The target is an anti-sigma factor antagonist from Micromonospora.

Target sequence: MREREERFHVETSVSDDAVCVRAVGVVDIATVAAFRAALWAAPARPELRVDLSGVRVLSAAGVRTLVAARLWVRAQGGELVLVDPPPVVERVLRATGLRRVMPVVAGAAPERLLAAV

Starting antibody Fv, with heavy chain (HC) and light chain (LC) each numbered sequentially: VH: DVQLQESGPSLVKPSQTLSLTCSVTGDVDESFSPSWIRKFPGNRLEYMGYVFIEDLKFYNPSLKSRISITRDTSKNQYYLDLNSVTTEDTATYYCANVAGDYWGQGTLVTVSA VL: DIVLTQSPATLSVTPGNSVSLSCRASQSILSNVHWYQQKSHESPRLLIKYASTLVSGIPSRFSGSGSGTDFTLSINSVETEDFGMYFCQQTQQDPRTFGGGTKLEIK

All structures and effects on binding described here are computed predictions, not laboratory measurements.

## Variant 1: HC S31M

HC S31M is predicted to make a worse binder. In the starting design, this CDR-H1 serine rests against L71, R74 and A75 on a target helix. With methionine, the complex cannot be modelled reliably, so the new contacts are unknown. A long side chain may lack room so close to the helix. The starting design remains the running best.

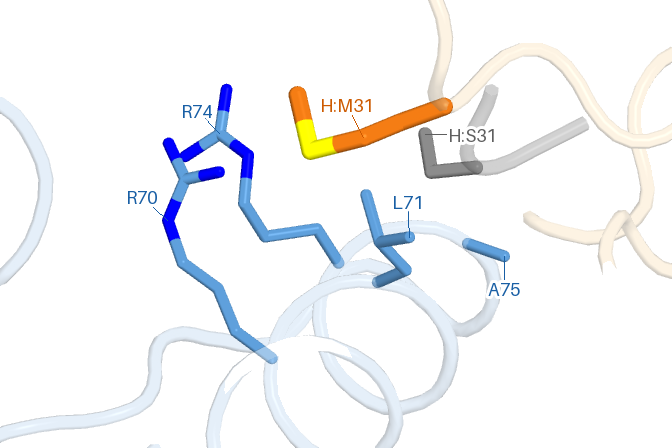
HC S31M beside target L71, R74 and A75, with the old side chain in gray, the new one in orange and target residues in blue. Dashes in these pictures mark polar contacts in a single prediction; the discussion ignores those that don't recur across predictions.

## Variant 2: HC S31I

HC S31I is expected to lower affinity for the target. Isoleucine puts a branched hydrocarbon where serine meets target L71, R74 and A75, and again no dependable binding geometry emerges. Since both a flexible and a branched replacement lose ground, size is a plausible cause. The serine stays.

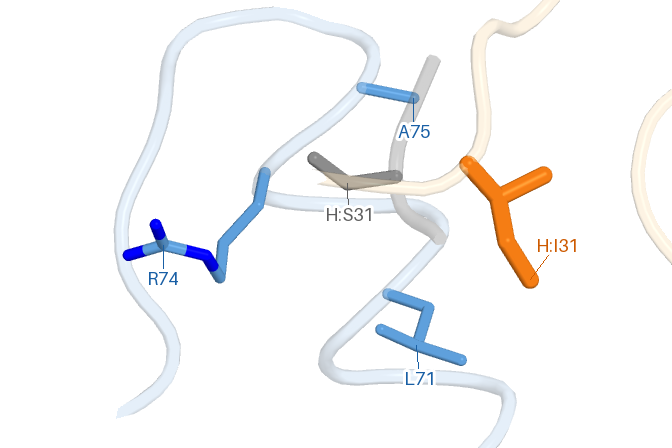
HC S31I laid onto the running best's pose, near target L71, R74 and A75.

## Variant 3: HC D29N, L56V; LC Y50A, R96W

If HC D29N and L56V go ahead with LC Y50A and R96W, the running best is predicted to remain by far the better binder. The edits remove the charge that pairs HC D29 with target R74 and shorten HC L56, which lies against target W40 and W72. They also strip the LC Y50 ring from target A44, R45 and P46 and replace LC R96, a hydrogen-bond partner of target Q76. The variant's placement is uncertain, and any of these changes could contribute.

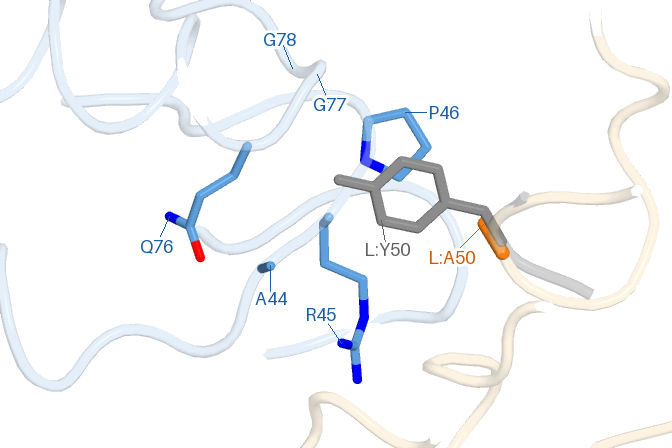
LC Y50A overlaid on the running best's pose, with target A44, R45, P46 and Q76.

## Variant 4: HC F52W, A99S; LC I29Y, N32E

HC F52W and A99S with LC I29Y and N32E: by prediction, a far worse binder. In the running best, HC F52 in CDR-H2 contacts target L71, W72 and A75, while HC A99 and LC N32 hydrogen-bond to the target backbone at A75 and A44, respectively. LC I29 makes no consistent contact. Tryptophan might crowd the helix, and glutamate cannot donate a hydrogen bond as asparagine can, but there is no trustworthy new structure to check either idea.

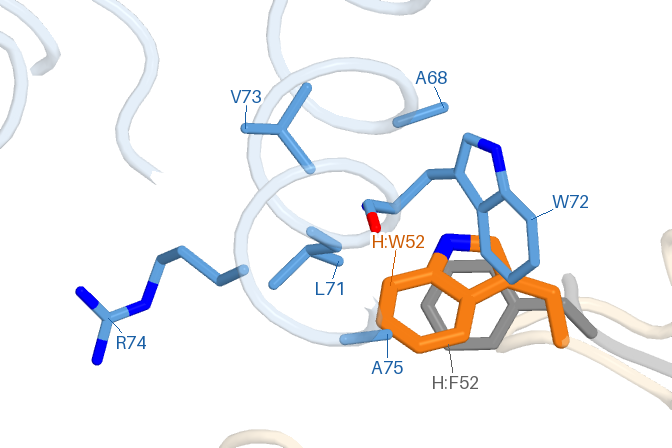
HC F52W superimposed on the running best's pose, facing target A68, L71, W72 and A75.

## Variant 5: HC S31N, S33I, Y50D; LC R96S

Combining HC S31N, S33I and Y50D with LC R96S is expected to lower affinity sharply. Both CDR-H1 serines grow, including HC S33, which only grazes target W72 and A75. HC Y50 gives up the ring that meets target W72, and LC R96 the reach that takes it to target Q76. A carboxylate probably substitutes poorly for aromatic packing, although the complex is too uncertain to read and no edit is isolated.

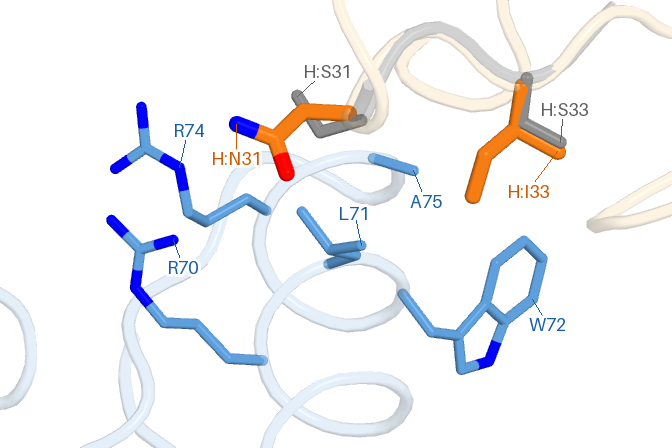
HC S31N and S33I laid onto the running best's pose, near target L71, W72, R74 and A75.

## Variant 6: HC S31K, Y50I; LC N32I, T91S

With HC S31K and Y50I plus LC N32I and T91S, the design is predicted to fall far behind the running best. HC position 31 again receives a long side chain, and HC position 50 loses its ring beside target W72. Isoleucine's side chain cannot reproduce the hydrogen bond from LC N32 to the backbone of target A44, which LC T91 only brushes. Without a reliable model of the complex, these remain possible causes.

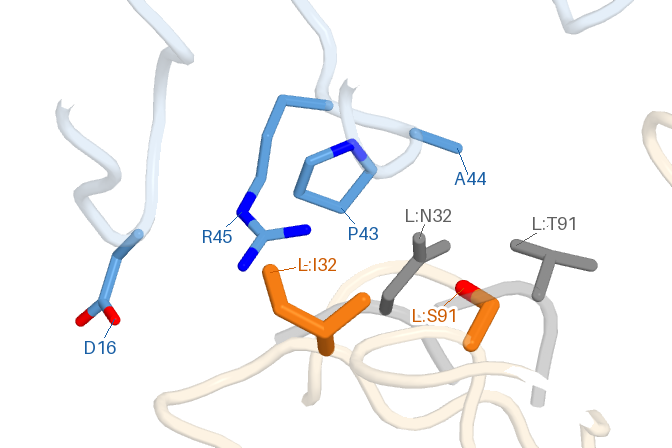
LC N32I and T91S with target D16, P43, A44 and R45.

## Variant 7: HC S33G, L56G; LC S31Q, K49R

For HC S33G and L56G with LC S31Q and K49R, the prediction is a much worse binder. Among these positions, only HC L56 makes substantial contact in the running best, against target W40 and W72. HC S33 skims the target helix, LC S31 target D16, and the framework residue LC K49 target G77. The new contacts cannot be established, but the glycines may remove packing surface and loosen the binder's backbone.

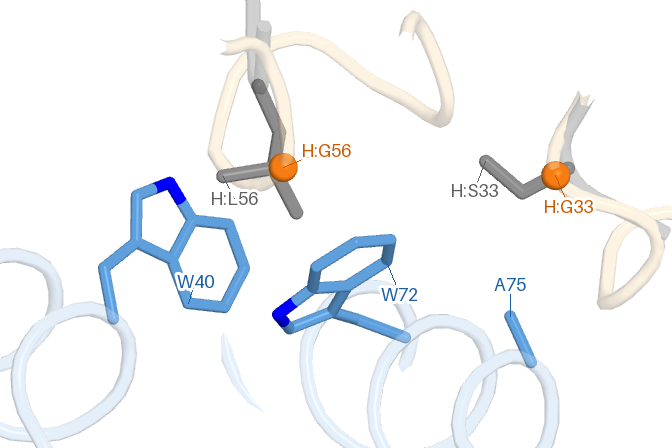
HC L56G and S33G overlaid on the running best's pose, with target W40, W72 and A75.

## Variant 8: HC V98A

HC V98A is expected to weaken binding greatly. This CDR-H3 valine sits against target W72 and Q76, and the alanine variant has no well-defined bound position. Because the edit comes alone, the loss belongs to this site. The valine's methyl groups probably fill space that alanine leaves empty, so the valine stays.

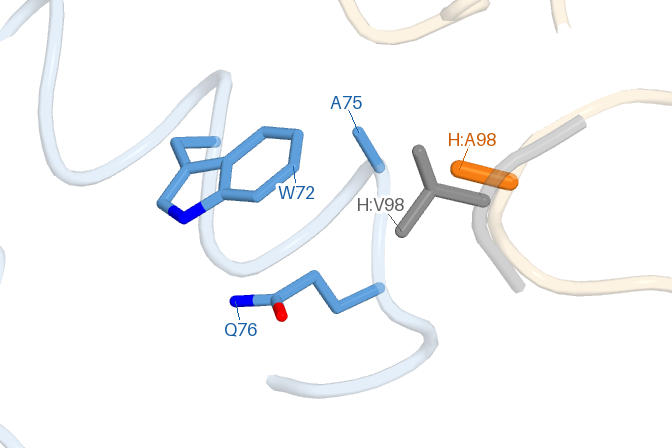
HC V98A beside target W72, A75 and Q76.

## Variant 9: HC L56I; LC S31D, N32R, T91S

If HC L56I is made together with LC S31D, N32R and T91S, the running best is expected to bind far better than the result. The HC edit reshapes a side chain lying on target W40 and W72. In CDR-L1, aspartate arrives near target D16, and arginine replaces the asparagine bonded to target A44, next to target R45. Like charges could repel in both places, though the uncertain geometry leaves this an inference.

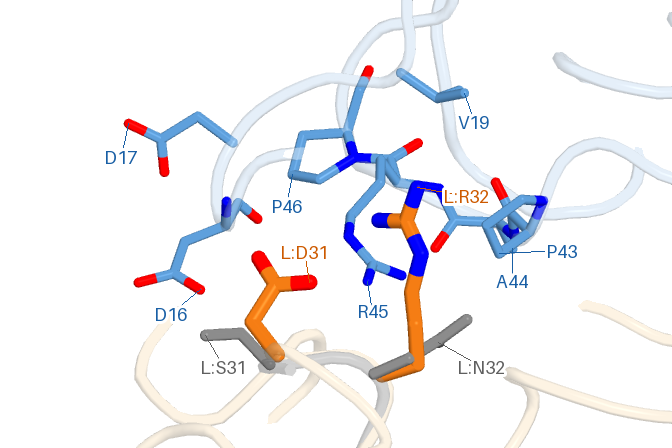
LC N32R and S31D superimposed on the running best's pose, near target D16, A44 and R45.

## Variant 10: HC A99G

HC A99G: probably a neutral change in predicted binding. Glycine keeps this CDR-H3 position's backbone hydrogen bond with target A75 but loses alanine's packing against target Q76. The methyl group therefore seems dispensable, unlike the bulk of neighbouring HC V98. The edit is not carried forward.

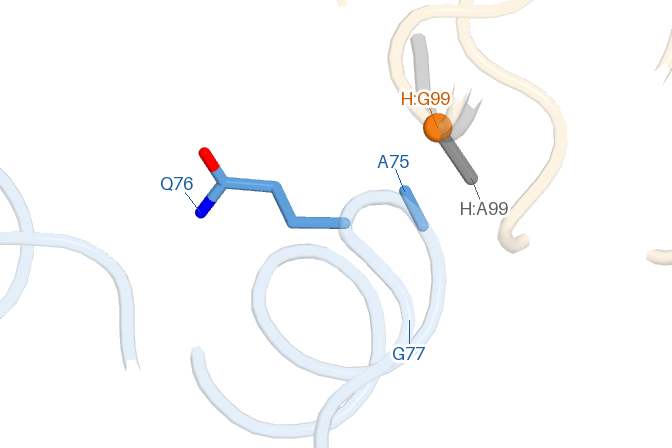
HC A99G with target A75, Q76 and G77.

## Variant 11: LC L30I

LC L30I is expected to leave affinity about intact. Leucine in CDR-L1 contacts target V14 and R45; isoleucine preserves both and also reaches target D16. The isomers appear interchangeable here, perhaps because hydrocarbon gains little by touching an aspartate. The running best keeps leucine.

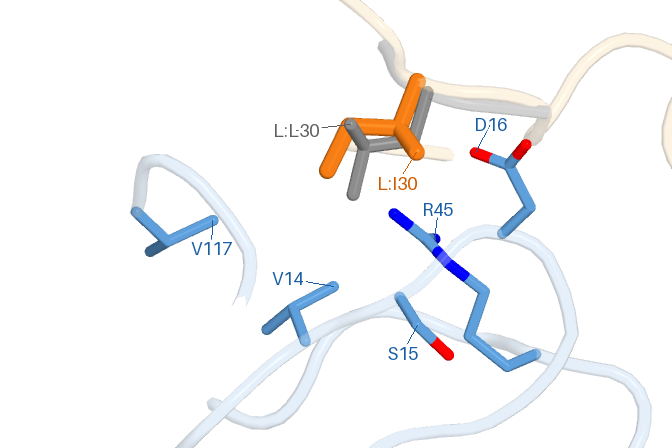
LC L30I beside target V14, D16 and R45.

## Variant 12: HC S33N; LC S31A, N32Q, Y50E

Should HC S33N go ahead with LC S31A, N32Q and Y50E, the running best keeps a large predicted advantage. Both serines make only marginal contact, but LC N32 bonds to the backbone of target A44, and LC Y50 covers target A44, R45 and P46 while bonding to the backbone of target Q76. Glutamine may be too long for the first role, and glutamate lacks the ring for the second. No convincing pose emerges to distinguish these explanations.

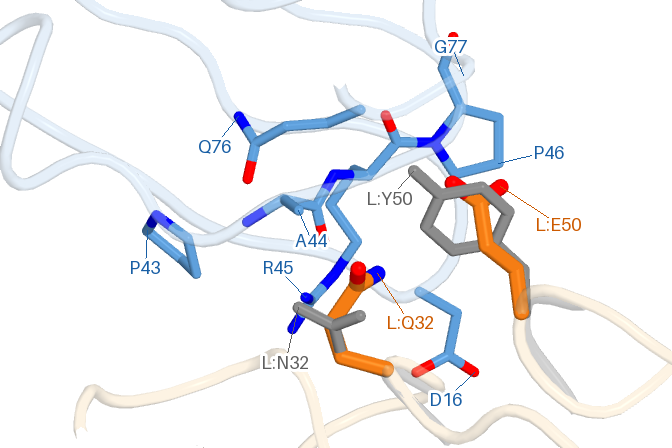
LC Y50E and N32Q laid onto the running best's pose, with target A44, R45, P46 and Q76.

## Variant 13: HC S31A

HC S31A is modelled as roughly neutral for binding. Alanine touches target L71, R74 and A75 just as serine does. Set beside methionine and isoleucine, this suggests that small size matters here more than the hydroxyl group. The starting design is still the running best.

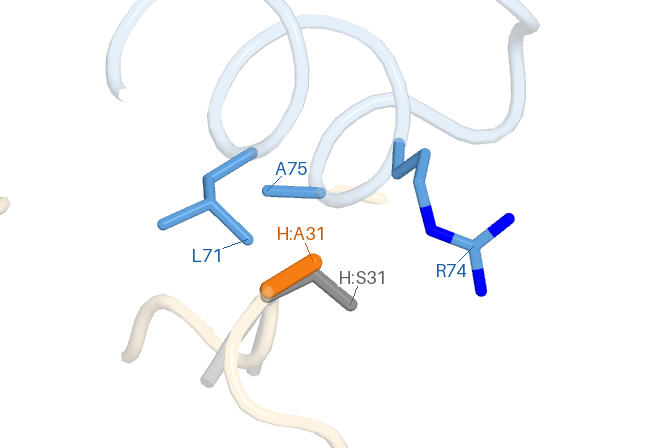
HC S31A against target L71, R74 and A75.

## Variant 14: HC L56N; LC V55E, Q92Y, D94N

HC L56N with LC V55E, Q92Y and D94N is expected to raise affinity greatly. HC N56 retains leucine's packing against target W40 and W72. In CDR-L3, LC Y92 trades a hydrogen bond to target R45 for contact with target P43, and aromatic rings often pair well with proline. LC positions 55 and 94 have no lasting target contact before or after.

Unedited CDR-H2 residues also change partners. HC E54 and D55 gain salt bridges with target R36, HC E54 gains a backbone hydrogen bond to target W40, and HC F52 loses contact with target A75. The new polar contacts may help explain the gain, but no single edit can take the credit. All four are carried forward in the new running best.

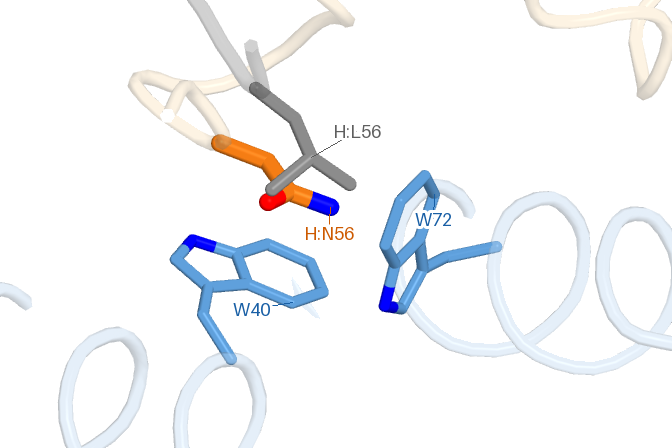
HC L56N beside target W40 and W72.

## Variant 15: HC S33V

If HC S33V goes ahead, the running best is predicted to be outperformed. Where serine hardly reaches target W72 and A75, valine packs against both, plausibly filling a small hydrophobic gap. The earlier isoleucine, glycine and asparagine at this position all come with other edits, so their own effects are unknown.

CDR-H2 adjusts too. HC I53 moves from target A68 to W40, and HC D55 gains packing and a hydrogen bond with target W40, while HC E54 loses its bonds to target R36 and W40. The valine joins the running best.

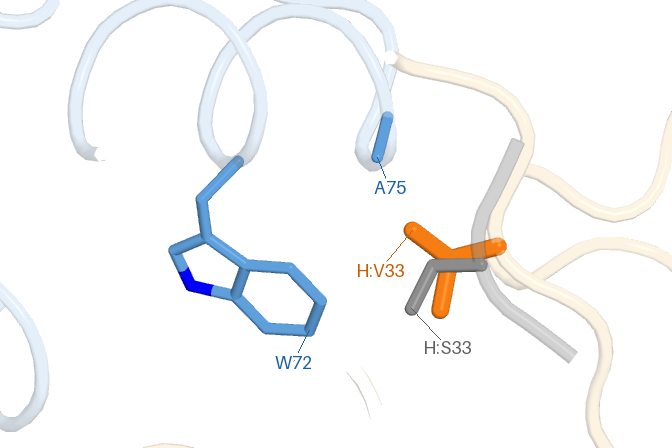
HC S33V with target W72 and A75.

## Variant 16: HC D55E

HC D55E: by prediction, a worse binder. Aspartate forms a salt bridge with target R36 and both packs against and hydrogen-bonds to target W40, whereas glutamate makes only glancing contact with either. The charge is unchanged, so the extra methylene probably carries the carboxylate out of position. The edit is dropped.

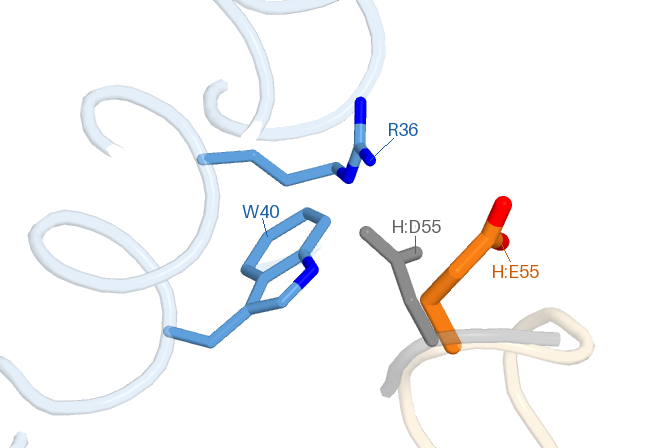
HC D55E near target R36 and W40.

## The final design and what the target favors

The overall best is variant 15, which carries HC S33V and L56N with LC V55E, Q92Y and D94N. It is predicted to bind far better than the starting design, and its interface is modelled with confidence.

Final sequence: VH: DVQLQESGPSLVKPSQTLSLTCSVTGDVDESFVPSWIRKFPGNRLEYMGYVFIEDNKFYNPSLKSRISITRDTSKNQYYLDLNSVTTEDTATYYCANVAGDYWGQGTLVTVSA VL: DIVLTQSPATLSVTPGNSVSLSCRASQSILSNVHWYQQKSHESPRLLIKYASTLESGIPSRFSGSGSGTDFTLSINSVETEDFGMYFCQQTYQNPRTFGGGTKLEIK

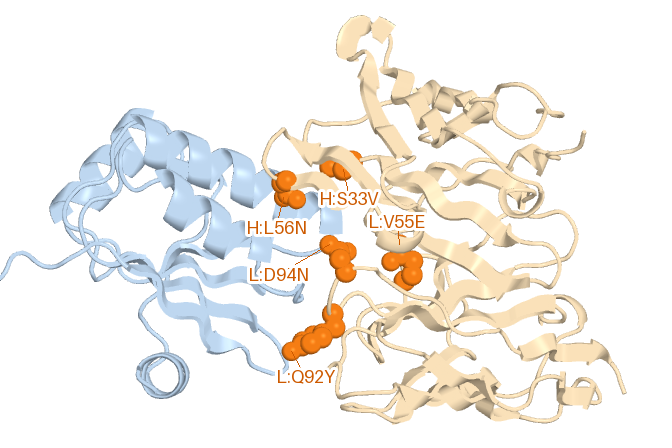
The whole final complex, with the target in pale blue, the binder in pale orange and side chains that differ from the start as orange spheres.

The predictions favor a closely fitted hydrophobic surface around target L71, W72 and A75: aromatic rings at HC 50 and 52, valines at HC 33 and 98, and a small serine or alanine at HC 31. At HC 99, either alanine or glycine supplies the backbone hydrogen bond. Toward target R36 and W40, they favor the short acidic side chain of HC D55, with HC I53 and N56 packing alongside.

On the LC, the favored design sets Y92 and Y50 against target P43 and P46, respectively. Polar LC S31 and N32 hydrogen-bond to the same target loop, and LC R96 to target Q76. These preferences are less certain because those positions change only in combination.

The predictions argue most directly against enlarging HC 31, shrinking HC V98 or lengthening HC D55. They also disfavor every tested combination that removes either chain's Y50 ring or replaces LC N32 or R96.